The target is the head-tail adaptor protein of Aurantimonas coralicida: MTIDFAGLLDAPAYEIFGVEAVLTPVGRLPLTLDVLNHIVEVEEAGDSGVVVPTVRPAVDLQLADLAPAGFGREDLVKAEVTFGGVRYRVLATAPTSNARELRLILIEDA

The starting binder is a nanobody, numbered sequentially along its chain: QVQLVESGGGLVQPGRSLRLSCAASGYTGIFARMAWYRQAPGKQRELVASIFSGGSTNYADSVKGRFTISRDNGKNTVYLQMNSLKPEDTAVYYCNVRRGSYWGQGTQVTVSS

Every structure and every effect on binding here is computed by a prediction model, not measured.

We begin in the binder's CDR1 with Phe31Thr + Ala32Met, and predicted affinity decreases sharply. Phe31 only grazes the target's Thr32, but Ala32 makes a backbone hydrogen bond with that strand residue and nestles against the target's Leu33 and Asp65. The mutant has no reliable placement. Methionine may be too bulky here, though we can't separate the two mutations.

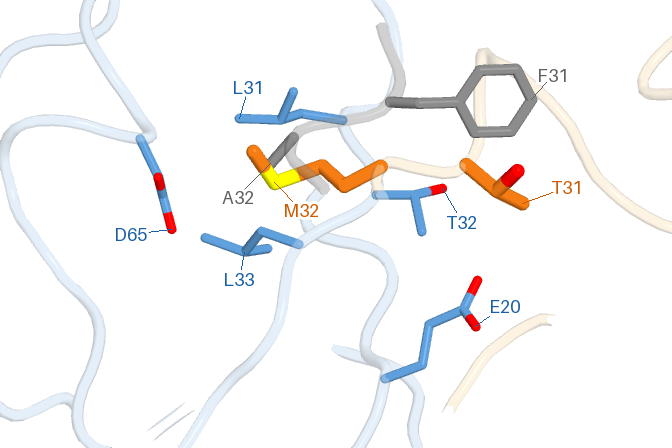
Phe31Thr + Ala32Met near the target's Thr32, Leu33 and Asp65, with old side chains gray, new ones orange and target residues blue. Only one of the repeated predictions is pictured each time, with dashes for its possible hydrogen bonds; the text counts only contacts that most of the models share.

Arg99Tyr, in CDR3, gives a much lower predicted affinity. The arginine forms salt bridges with the target's Glu15 and Asp34 and hydrogen bonds to the backbone of its Tyr14 and Glu15. Tyrosine brings no positive charge to this acidic patch, which probably explains why no convincing complex emerges.

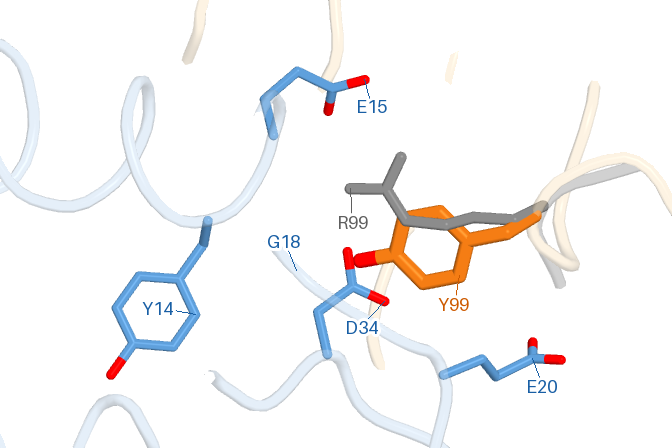
Arg99Tyr, overlaid on the baseline pose, near the target's Tyr14, Glu15 and Asp34.

With Ile30Ser + Ser53Lys, predicted affinity decreases steeply. Ile30 lies against the target's Leu31, Pro68 and Ala69, while Ser53, in CDR2, hydrogen bonds to the target's Asp65. The mutant's position is uncertain. Lost hydrophobic contact, an oversized lysine, or both could be responsible.

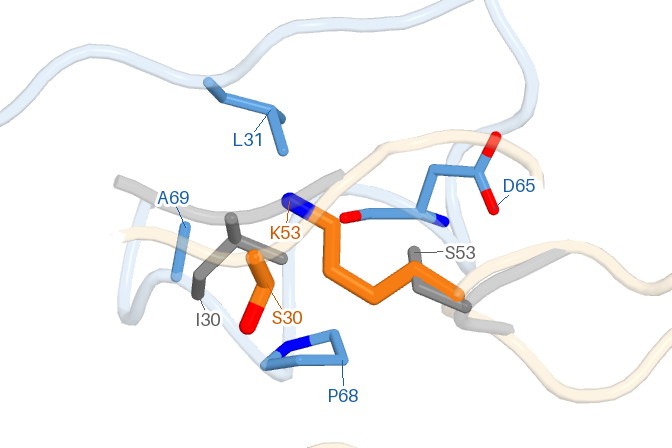
Ile30Ser + Ser53Lys, overlaid on the baseline pose, near the target's Leu31, Asp65, Pro68 and Ala69.

Next comes Arg98Ser, in CDR3, and predicted affinity is higher. The arginine rests on the target's Glu20 and forms a salt bridge with it; serine makes a hydrogen bond to the same residue. Perhaps a short side chain costs less to hold still than a long, flexible one. This mutant becomes the baseline.

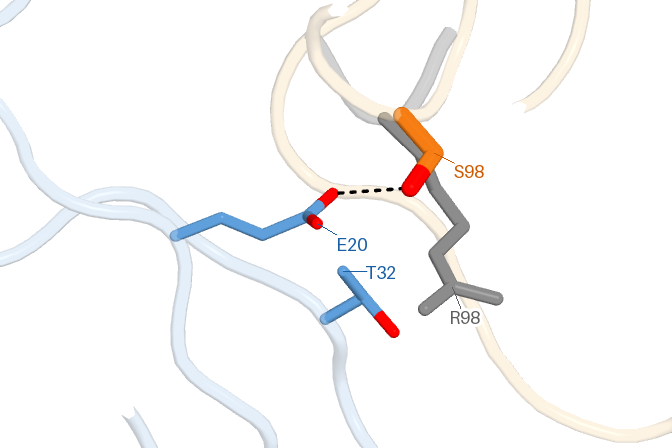
Arg98Ser beside the target's Glu20 and Thr32.

For Phe52Arg + Asn58His, both in CDR2, predicted affinity is far lower. In the baseline, Phe52 sits against the target's Ala11, Tyr14 and Asp34, and Asn58 against its Ala11 and Glu15. The mutant doesn't settle into a dependable pose. Losing the ring at 52 is a plausible cause, but the histidine may contribute.

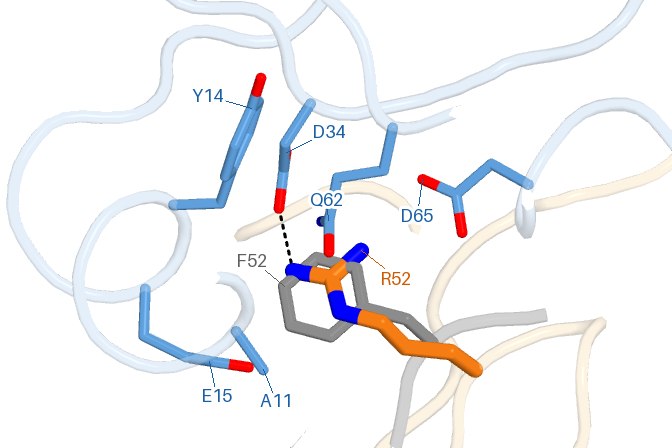
Phe52Arg among the target's Ala11, Tyr14, Glu15 and Asp34.

Ala32His brings a large decrease in predicted affinity. The histidine touches the target's Thr32, Leu33 and Asp34, but alanine's backbone hydrogen bond to Thr32 is gone, as is its contact with Asp65. The larger side chain seems to push CDR1 away from the target's strand.

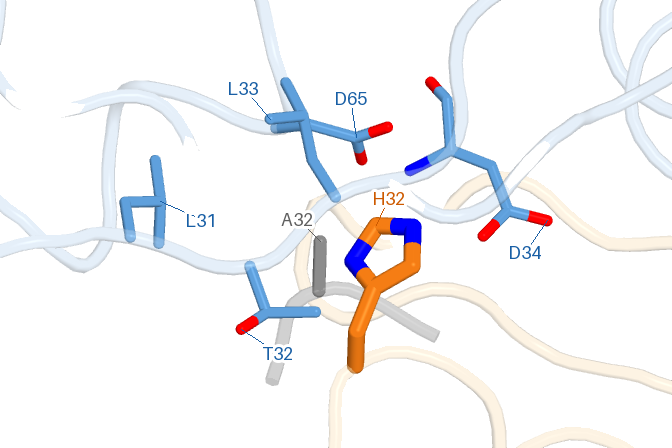
Ala32His against the target's Thr32, Leu33, Asp34 and Asp65.

Now take Ala32Val + Arg33Tyr: predicted affinity decreases greatly. Valine adds a branch where alanine fits closely, and tyrosine can't reproduce Arg33's salt bridge with the target's Glu15. Either could explain why the model can't place this mutant with confidence.

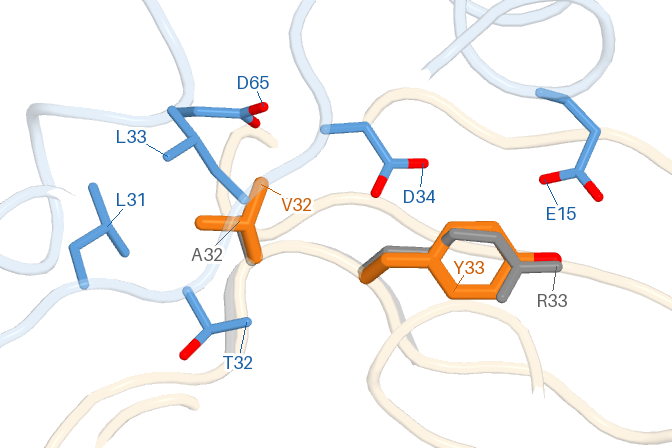
Ala32Val + Arg33Tyr, overlaid on the baseline pose, near the target's Glu15, Thr32, Leu33 and Asp65.

Arg33Asn also leaves predicted affinity far lower. Asparagine is polar, but it is shorter than arginine and neutral, and the mutant has no trustworthy pose. With just one residue changed, we have better reason to think the salt bridge to the target's Glu15 matters.

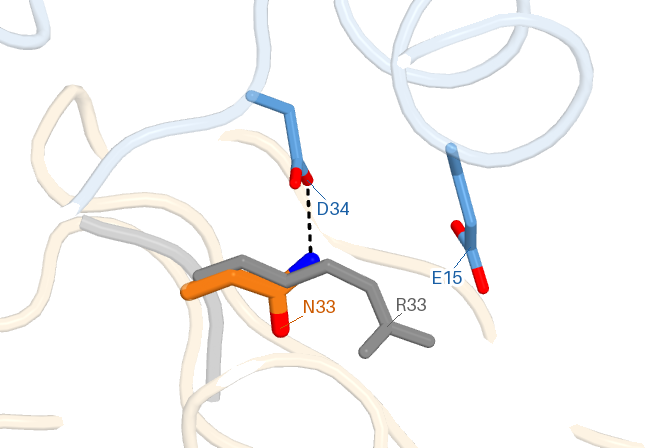
Arg33Asn near the target's Glu15 and Asp34.

When we make Tyr27Phe, in CDR1, predicted affinity decreases heavily. The tyrosine leans on the target's Pro30 and hydrogen bonds to its Thr32. Phenylalanine keeps the ring and lacks only the hydroxyl, yet the binding mode becomes uncertain. That suggests the hydrogen bond helps anchor the loop.

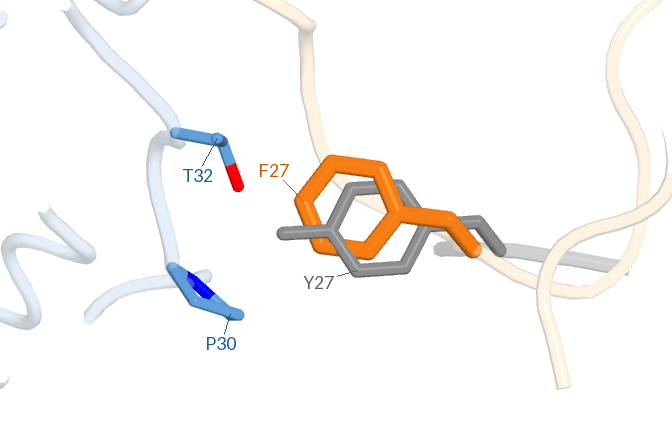
Tyr27Phe beside the target's Pro30 and Thr32.

With Ser53Arg, predicted affinity is much lower. Serine holds the target's Asp65 through both side-chain and backbone hydrogen bonds. Arginine offers a complementary charge, but no reliable complex results. Like the earlier lysine, it is probably too long for such a close approach.

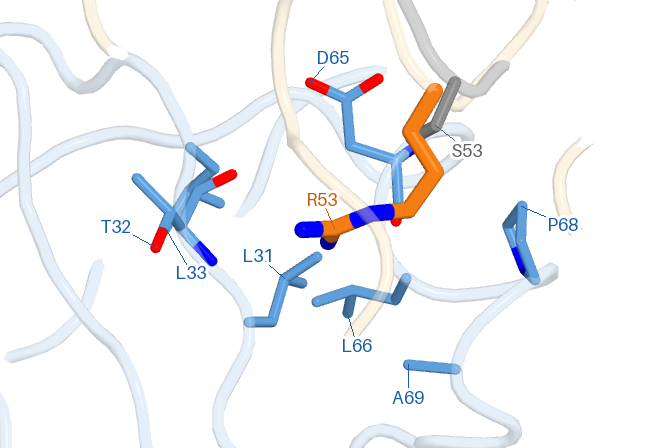
Ser53Arg, overlaid on the baseline pose, near the target's Asp65, Pro68 and Ala69.

Predicted affinity for Arg99Phe is far below the baseline's. A phenyl ring can make neither arginine's salt bridges to the target's Glu15 and Asp34 nor its hydrogen bonds to the nearby backbone. As with tyrosine, the pose is unresolved, pointing to a need for charge.

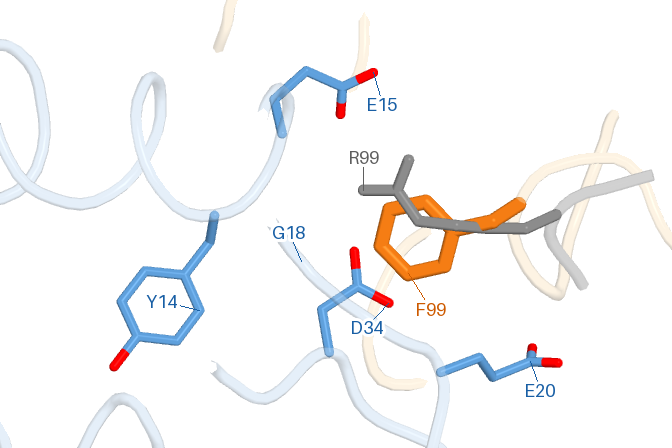
Arg99Phe, overlaid on the baseline pose, near the target's Tyr14, Glu15 and Asp34.

Gly29Ile + Arg99Met decreases predicted affinity by a wide margin. Gly29, in CDR1, just brushes the target's Pro30, and isoleucine could restrict the loop. Methionine is long and flexible like arginine, but uncharged. The lack of a dependable pose fits the other mutations at 99, although position 29 may share the blame.

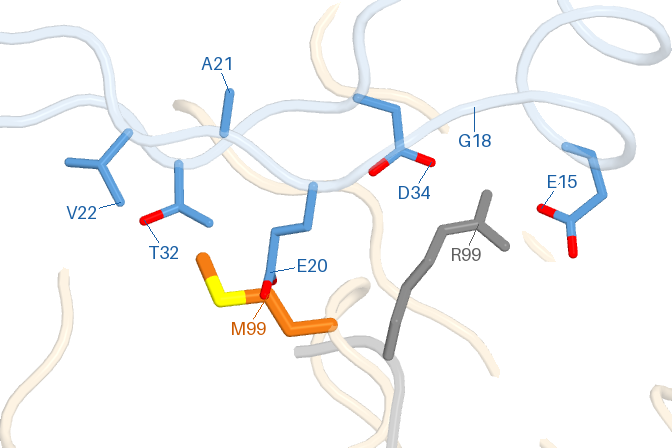
Arg99Met, overlaid on the baseline pose, near the target's Glu15, Glu20 and Asp34.

We turn to Ala32Asp + Ser98Gly, where predicted affinity is much lower. Aspartate would put extra bulk and a negative charge beside the target's Asp65, while glycine removes the hydroxyl available to the target's Glu20. The model finds no convincing arrangement, and we can't say which mutation matters more.

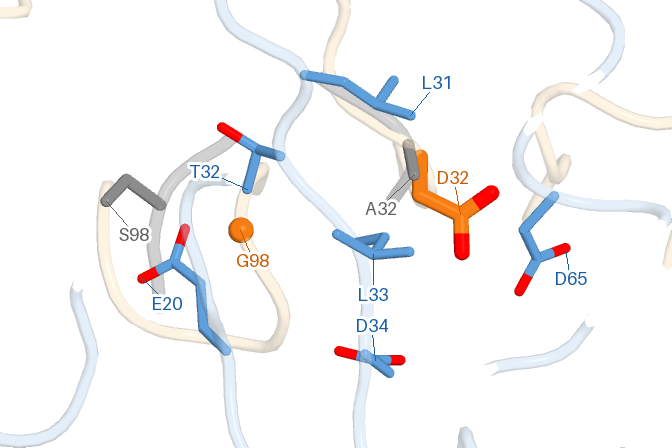
Ala32Asp + Ser98Gly near the target's Glu20, Thr32, Leu33 and Asp65.

With Ile30Leu + Phe52Tyr, predicted affinity increases. Leucine keeps the backbone hydrogen bonds to the target's Pro30 and Thr32, still touches Leu31 and Ala69, and reaches Pro68 too. Tyrosine trades contact with the target's Ala11 and Tyr14 for contact with Gln62, and adds hydrogen bonds to Asp34 and the backbone of Glu15. The binder's Arg99 also comes to rest on the target's Glu20. Better hydrophobic fit and the new hydroxyl could both help, so we credit the pair and carry both into the baseline.

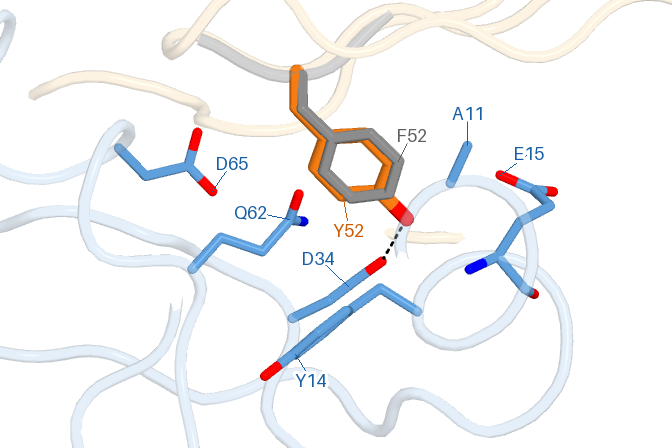
Phe52Tyr among the target's Ala11, Tyr14, Glu15, Asp34 and Gln62.

Arg33Ala makes predicted affinity far lower. A methyl group can't form the salt bridge with the target's Glu15, and the mutant has no secure placement. Even with Tyr52 now bonding to that glutamate's backbone, the arginine appears necessary.

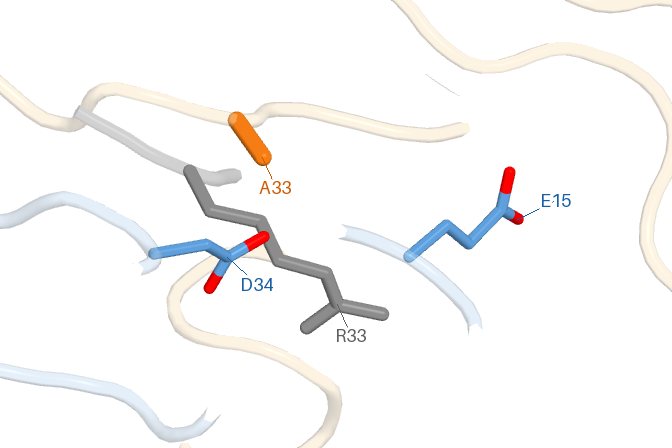
Arg33Ala near the target's Glu15 and Asp34.

For Thr28Ala, in CDR1, predicted affinity is higher. Threonine skims the target's Leu29 and Pro30, and alanine skims only Leu29, so these contacts don't explain the gain. The binder's neighboring Tyr27 now lies against the target's Thr32, which may reflect a small adjustment of the loop. Ala28 joins the baseline.

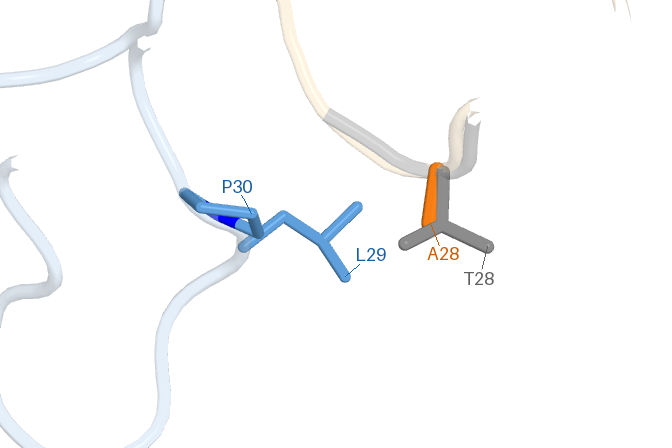
Thr28Ala beside the target's Leu29 and Pro30.

Gly54Pro, in CDR2, decreases predicted affinity considerably. Glycine makes a backbone hydrogen bond to the target's Asp65; proline has no amide hydrogen to donate and keeps no stable contact with the target. The binder's Ser53 also loses its backbone bond to Asp65, Tyr52 its contact with Gln62, and Tyr27 its packing against Thr32. The rigid ring probably distorts the loop and shifts the binder.

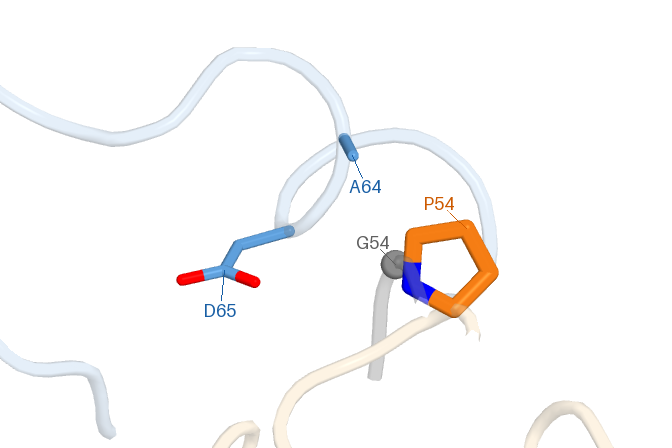
Gly54Pro beside the target's Ala64 and Asp65.

The best design overall carries Thr28Ala + Ile30Leu + Phe52Tyr + Arg98Ser. Its interface is modelled with confidence, and its predicted affinity is far higher than the starting binder's.

Its sequence is: QVQLVESGGGLVQPGRSLRLSCAASGYAGLFARMAWYRQAPGKQRELVASIYSGGSTNYADSVKGRFTISRDNGKNTVYLQMNSLKPEDTAVYYCNVSRGSYWGQGTQVTVSS

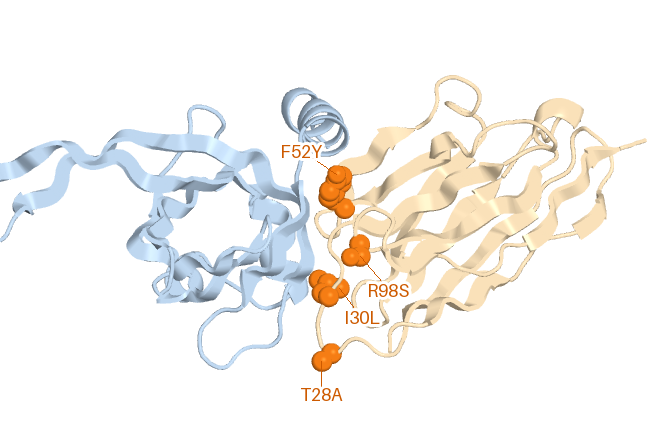
The final complex, with the target pale blue, the binder pale orange and side chains that differ from the start as orange spheres.

So what does this target want? The predictions favor a binder whose CDR1 backbone pairs with the target around Pro30 and Thr32. That arrangement goes with a small alanine at binder position 32, a hydrophobic residue such as leucine at 30, and the hydroxyl of Tyr27. At the edge, alanine is preferred to threonine at 28.

Facing the target's acidic Glu15 and Asp34, the predictions favor arginines at binder positions 33 and 99. Tyrosine at 52, tested only together with Leu30, adds hydrogen bonds to the same patch. But an acidic partner doesn't always call for a positive charge. Serine at 98 is preferred opposite the target's Glu20, and the target's Asp65 is best met by the compact Ser53 and Gly54.

The changes the predictions warn against are extra bulk at binder position 32, neutral replacements at 33 or 99, loss of the hydroxyl at 27, a long basic side chain at 53, and proline at 54.